The target is a chorismate mutase domain-containing protein. Its binding site lies on helices, where nonpolar and aromatic side chains sit among charged ones.

Target sequence: MPEPKDSIGRQQQIRQEDSAAIDQQIARLEEDIRRLKIDFDIYFNGGSKRAPHEARGRVEAQIKKLSDNRSLNYAQRYLLTSIISRYHSYRELWRRIMKERNEPFF

The starting design is a 64-residue minibinder: QSLSPEGLRERALRVYEALKKKSPDFFPEEMVEREVEKFYEMLKSGEMTEEDGKALIRLLASGL

Every structure and outcome here reflects a computational prediction of the interface, not a laboratory measurement.

At the start, binder Phe26 reaches from a loop to target Glu30, Ile33, Arg34 and Tyr90. The binder's second helix meets target Tyr78, Ser82 and Arg86, while the following loop and third helix cover the area around target Tyr74 and Leu79. Each trial makes one substitution in the current lead, the best design so far, and is compared with it.

## Trial 1: F27Y

Under F27Y, predicted affinity for the target goes up sharply. Binder Phe27, in a loop, only grazes target Glu30 and Arg86. Tyrosine keeps the ring and adds a hydroxyl, and it forms a hydrogen bond to Glu30, the likely source of the gain. The neighboring binder Phe26 also settles against target Arg86. F27Y is carried forward.

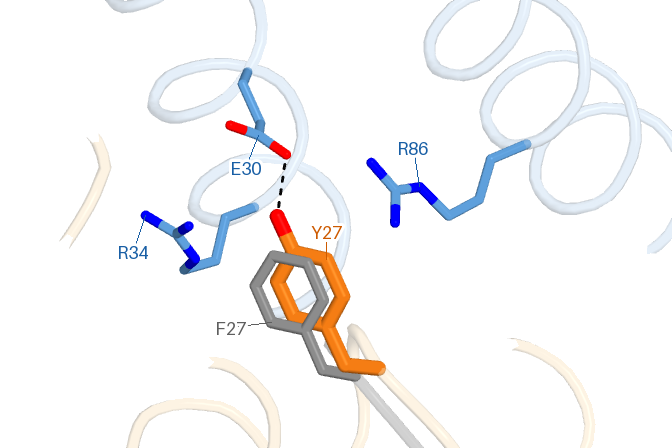
F27Y, with the old side chain in gray, the new one in orange, and target Glu30, Arg34 and Arg86 in blue. Dashes in these pictures mark polar contacts in a single prediction; the text follows the consensus of the predictions, so the two can differ.

## Trial 2: M42W

Modelled binding after M42W deteriorates greatly. In the binder's second helix, Met42 lightly brushes target Tyr74 and Tyr78, whereas tryptophan rests against Tyr78. Farther away, the backbones of binder Asp25 and Phe26 gain hydrogen bonds to target Tyr90 and Arg86, respectively, but Phe26 leaves target Arg34. The bulky ring may alter how the binder sits, though the contacts do not clearly explain the loss. Met42 stays.

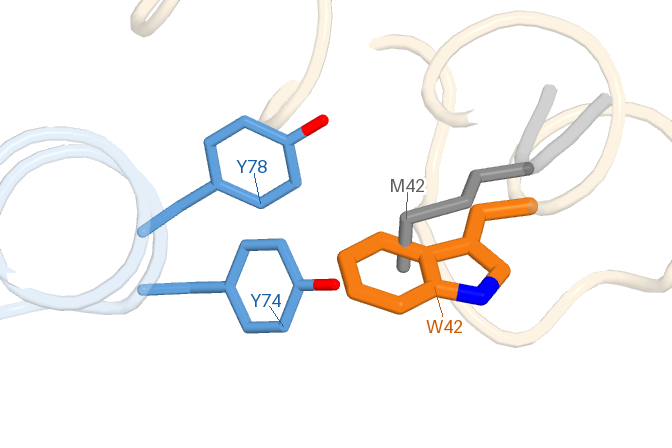
M42W beside target Tyr74 and Tyr78.

## Trial 3: L56Y

What L56Y produces is tighter predicted binding. Leu56, in the binder's third helix, lies against target Ala75, Tyr78 and Leu79. Tyrosine gives up Ala75 but keeps the others, and binder Phe26 gains a backbone hydrogen bond to target Arg86. A flat ring may suit this aromatic and aliphatic patch better than a branched chain does. L56Y joins F27Y in the current lead.

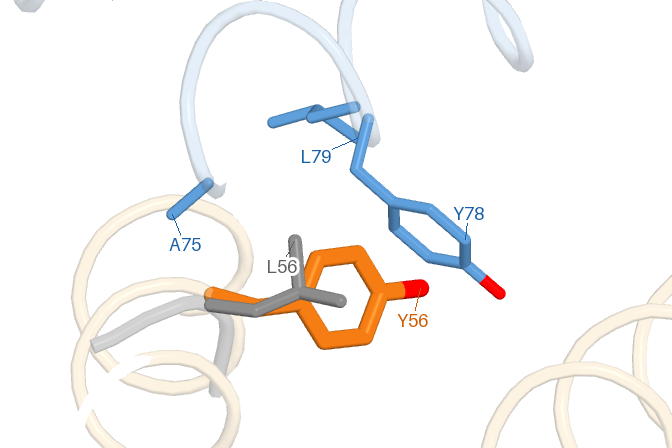
L56Y with target Ala75, Tyr78 and Leu79.

## Trial 4: L59N

Under L59N, computed affinity drops steeply. Binder Leu59, in the third helix, nestles against target Asp23, Gln76 and Leu79. With asparagine, the binder docks differently, and position 59 instead makes a backbone hydrogen bond to target Ser85. A polar amide probably cannot supply the nonpolar fit that supports the earlier arrangement. The lead keeps Leu59.

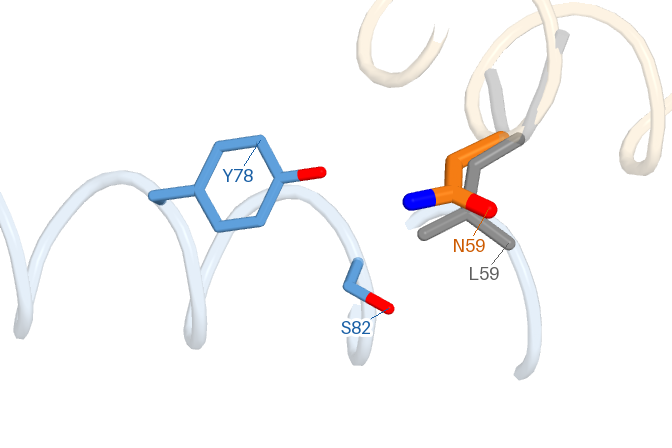
L59N near target Tyr78 and Ser82, with the old binder overlaid on the new pose.

## Trial 5: F26V

Binding after F26V is predicted to deteriorate severely. The binder's loop residue Phe26 contacts target Glu30, Ile33, Arg34, Arg86 and Tyr90, with a backbone hydrogen bond to Arg86. With valine, the binder can no longer be placed reliably. The short, branched side chain presumably cannot span the surface that the ring covers, and Phe26 stays.

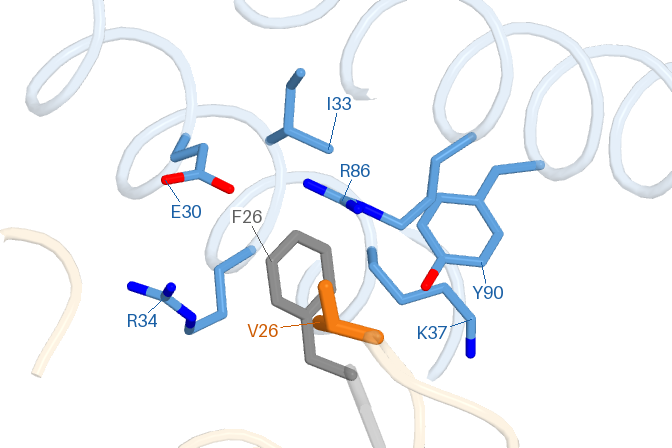
F26V among target Glu30, Ile33, Arg34, Arg86 and Tyr90.

## Trial 6: F26L

F26L produces much weaker modelled binding. Leucine at this loop position still meets target Arg34 and Tyr90 and makes a backbone hydrogen bond to Tyr90, but it loses target Glu30, Ile33 and Arg86. Across the interface, binder Leu59 trades target Asp23 and Leu79 for Ala75. Being nonpolar seems insufficient at position 26, where the ring's breadth probably matters too. The substitution is dropped.

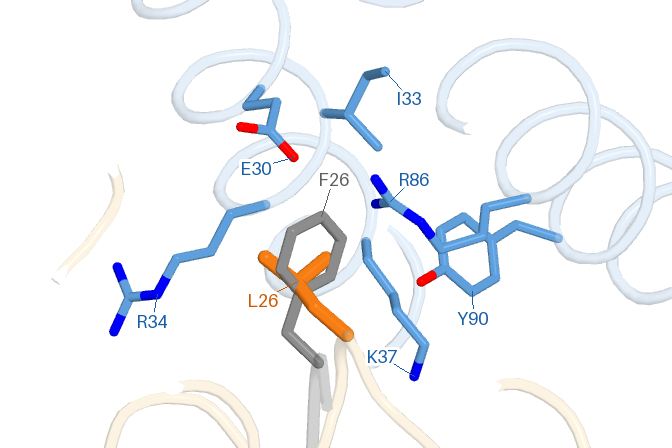
F26L with target Glu30, Ile33, Arg34, Arg86 and Tyr90.

## Trial 7: Y27H

Under Y27H, expected affinity falls a long way. The binder's loop residue Tyr27 hydrogen bonds to target Glu30, while the histidine variant yields no dependable complex. Histidine can also donate a hydrogen bond, but it is shorter. Together with the phenylalanine result, this suggests that the position needs both a donor and tyrosine's reach. Tyr27 remains.

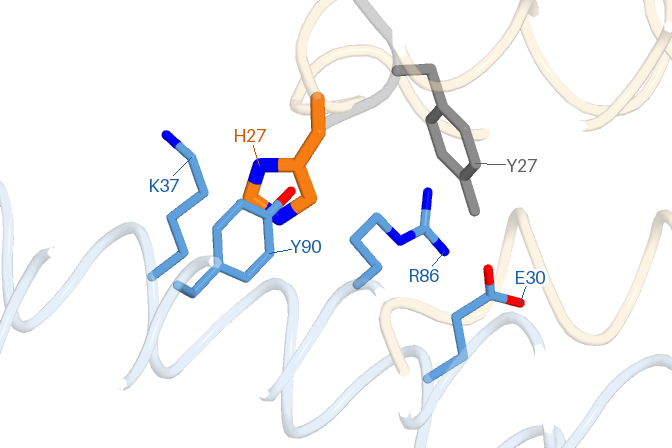
Y27H overlaid on the earlier design's pose, with target Glu30, Lys37, Arg86 and Tyr90.

## Trial 8: M48I

Computed binding after M48I worsens greatly. Met48, in the loop between the binder's second and third helices, lies against target Tyr74 and Tyr78. The isoleucine variant's placement is too uncertain for its contacts to be read. Flexible, sulfur-containing methionine often fits well against aromatic rings, and a shorter, branched chain may be unable to do the same here. Met48 is retained.

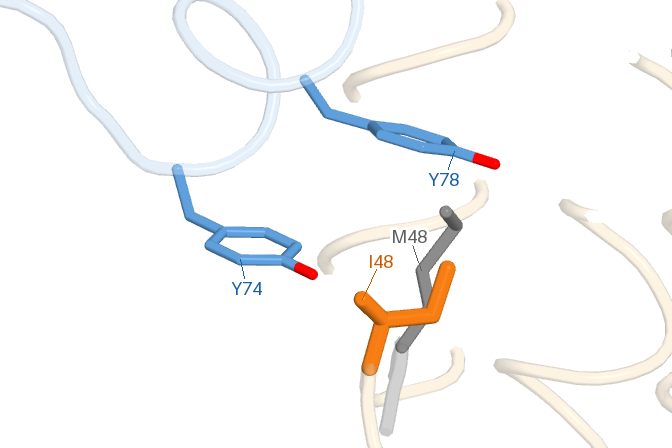
M48I next to target Tyr74 and Tyr78.

## Trial 9: A55W

What A55W produces is far weaker predicted binding. Ala55, in the binder's third helix, only just reaches target Ala75, and with tryptophan no convincing arrangement emerges. A light contact need not mean there is spare room, and the large ring may crowd the target helix. Ala55 stays.

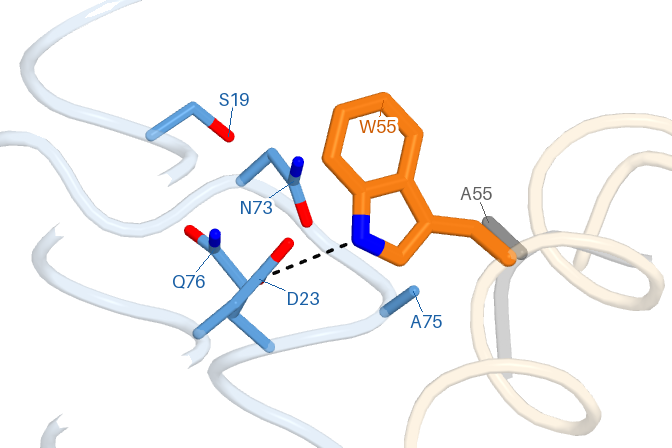
A55W with target Ser19, Asp23, Asn73, Ala75 and Gln76.

## Trial 10: K38V

Under K38V, modelled affinity goes down sharply. Lys38, in the binder's second helix, leans on target Tyr78, which valine scarcely reaches. Binder Phe26 also loses its backbone hydrogen bond to target Arg86, while binder Asp25 gains one to target Tyr90. Lysine's long hydrocarbon stem probably provides packing that the shorter valine cannot. The lead keeps Lys38.

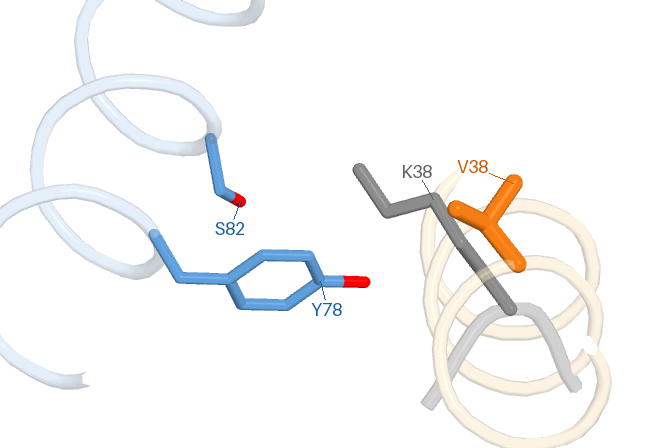
K38V beside target Tyr78 and Ser82.

## Trial 11: D52S

Predicted binding after D52S deteriorates steeply. Asp52, in the binder's third helix, sits against target Tyr74. With serine, the binder adopts another orientation, leaving position 52 in faint contact with target Asp23 and Leu79. Aspartate may help hold this end of the interface in register, although the trial cannot separate its size from its charge. Asp52 remains.

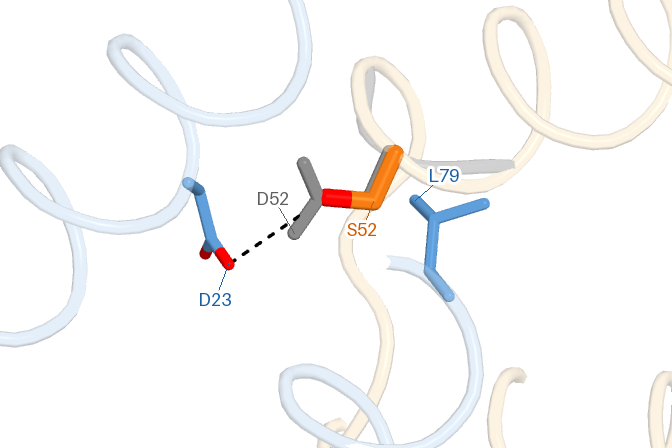
D52S near target Asp23 and Leu79, with the old binder superimposed on the new pose.

## Trial 12: L59F

L59F yields much weaker computed binding. Where the binder's third-helix leucine meets target Asp23, Gln76 and Leu79, phenylalanine meets target Glu30, Leu79, Ser82, Ile83 and Arg86, with a backbone hydrogen bond to Arg86.

The whole binder shifts. Its Glu35 switches its hydrogen bond from target Ser82 to Tyr78, its Met42 and Glu47 pick up target Tyr74 as its Asp52 lets go, and its Phe26 loses target Arg34. Since asparagine also moves the binder, leucine's particular fit appears to matter more than extra contact. Leu59 stays.

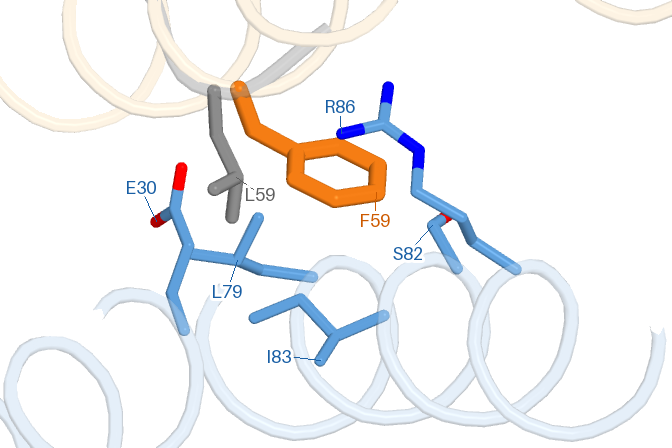
L59F with target Glu30, Leu79, Ser82, Ile83 and Arg86, the old binder overlaid on the new pose.

## Trial 13: F26A

Under F26A, predicted affinity plunges. Alanine removes the ring that the binder's loop lays against target Ile33, Tyr90 and their charged neighbors, and the resulting complex is uncertain. A lone methyl group probably leaves most of that surface uncovered. The current lead is unchanged.

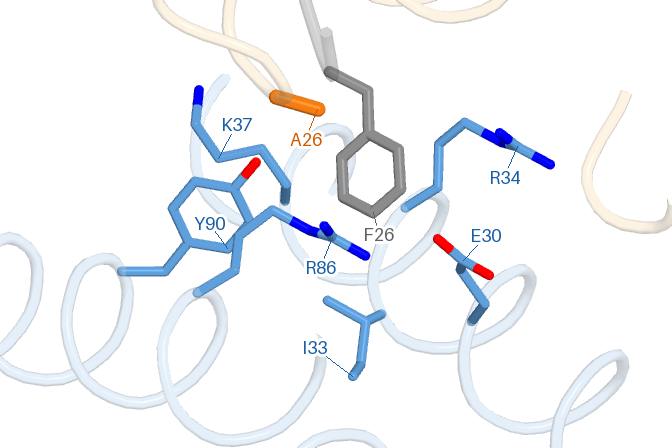
F26A facing target Glu30, Ile33, Arg34, Arg86 and Tyr90.

## Trial 14: F26Q

Binding after F26Q is expected to worsen greatly. The broad contact of binder Phe26 gives way to a complex with no trustworthy orientation. Although target Glu30, Arg34 and Arg86 are charged, their side chains also offer hydrocarbon surface, which a flat ring may cover better than a flexible, polar glutamine. Phe26 is kept.

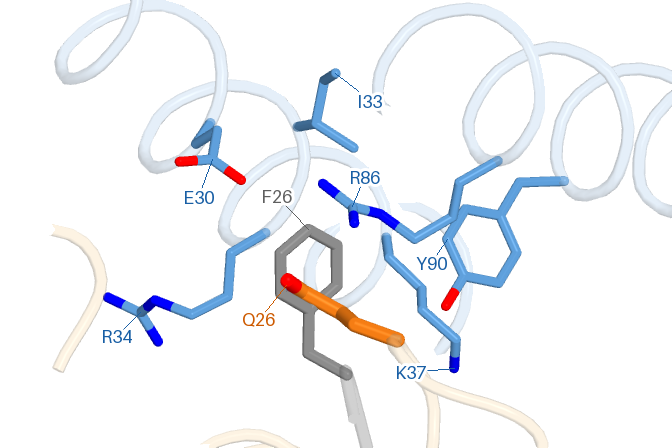
F26Q amid target Glu30, Ile33, Arg34, Arg86 and Tyr90.

## Trial 15: S23M

What S23M produces is weaker modelled binding. The binder's loop residue Ser23 skims target Arg34, and methionine makes fuller contact with it. However, binder Phe26 loses its backbone hydrogen bond to target Arg86, so the added packing may come at the cost of the loop's fit. Ser23 stays.

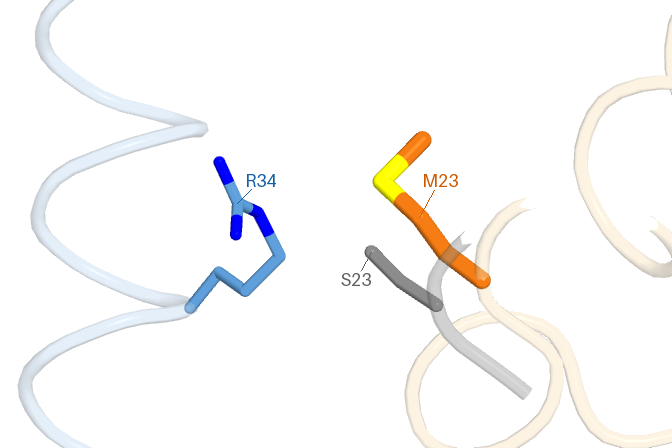
S23M beside target Arg34.

## Trial 16: G63F

Under G63F, computed affinity goes up. Gly63, near the end of the binder's third helix, has no lasting contact with the target. Phenylalanine reaches target Ile26, Ala27, Glu30, Leu79 and Ile83, while binder Leu59 gains target Ile26 and binder Leu60 gains target Leu79. Covering this largely nonpolar patch probably outweighs a new close approach between the positive charges of binder Lys22 and target Arg34. G63F enters the current lead.

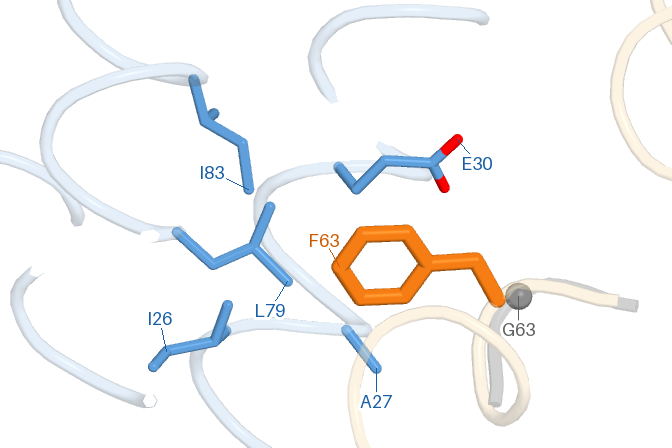
G63F with target Ile26, Ala27, Glu30, Leu79 and Ile83.

## Trial 17: D25A

Predicted binding after D25A remains comparable. At this binder loop position, aspartate and alanine both make only glancing contact with target Lys37 and Tyr90. The negative charge apparently contributes little despite the nearby lysine. With no clear gain, the lead keeps Asp25.

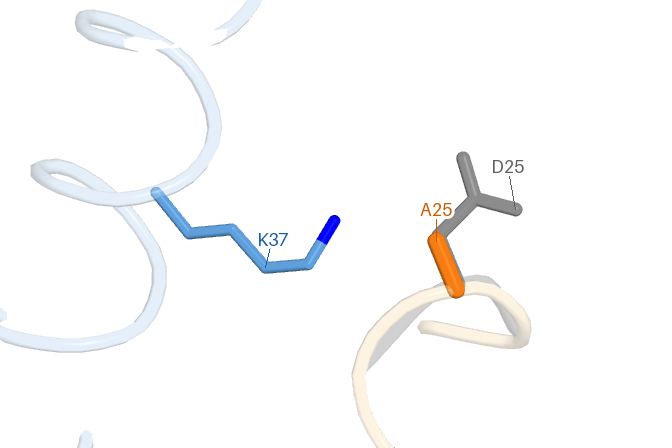
D25A near target Lys37.

## Trial 18: M31Y

M31Y leaves modelled binding essentially unaltered. Met31, in the binder's second helix, rests against target Arg86. Tyrosine does the same, and binder Tyr27 gains contact with that arginine too. Either side chain seems to cover it adequately, and Met31 stays.

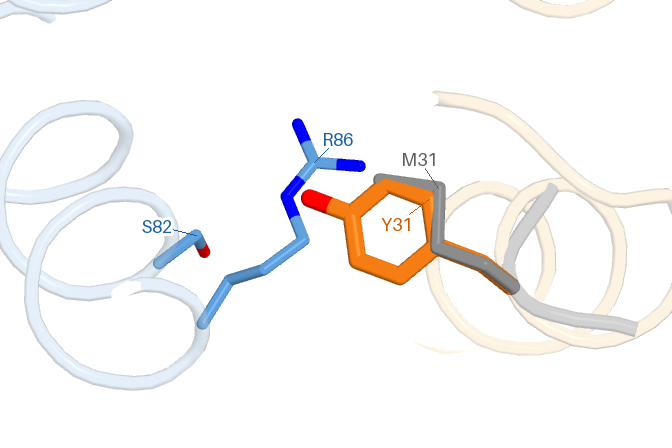
M31Y beside target Ser82 and Arg86.

## The final lead

The best design overall carries F27Y, L56Y and G63F. It is predicted to bind far better than the start, and its interface is modelled with confidence.

Final sequence: QSLSPEGLRERALRVYEALKKKSPDFYPEEMVEREVEKFYEMLKSGEMTEEDGKAYIRLLASFL

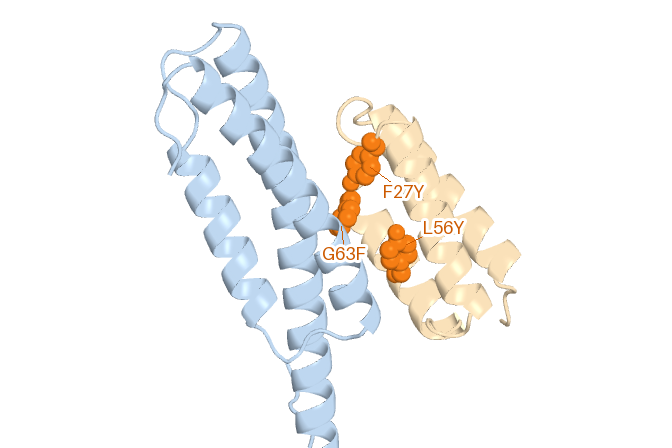
The final complex, with the target in pale blue, the binder in pale orange, and the side chains introduced by F27Y, L56Y and G63F as orange spheres.

## What this target wants from a binder

The predictions favor a pair of aromatic residues in the binder's first loop. Phe26 spreads over the surface around target Ile33 and Tyr90, and Tyr27 donates a hydrogen bond to target Glu30. Along the binder's third helix, they favor Tyr56 against target Tyr78 and Leu79, a medium-sized nonpolar leucine at position 59, and Phe63 on the patch around target Ile26 and Ile83.

Around target Tyr74 and Tyr78, the binder's long, flexible Lys38, Met42 and Met48, along with its Asp52, each outperform the one alternative tried. Binder Glu35 hydrogen bonds to target Ser82, though its contribution is untested. Binder position 25 tolerates alanine, and position 31 tolerates tyrosine.

The predictions disfavor smaller or polar replacements for binder Phe26, histidine at 27, short branched chains at 38 and 48, tryptophan at 42 and 55, and methionine at 23. They also disfavor the substitutions at 52 and 59 that reposition the binder, even when new contacts appear. Added bulk seems to help where it covers available nonpolar surface while leaving the rest of the interface in place.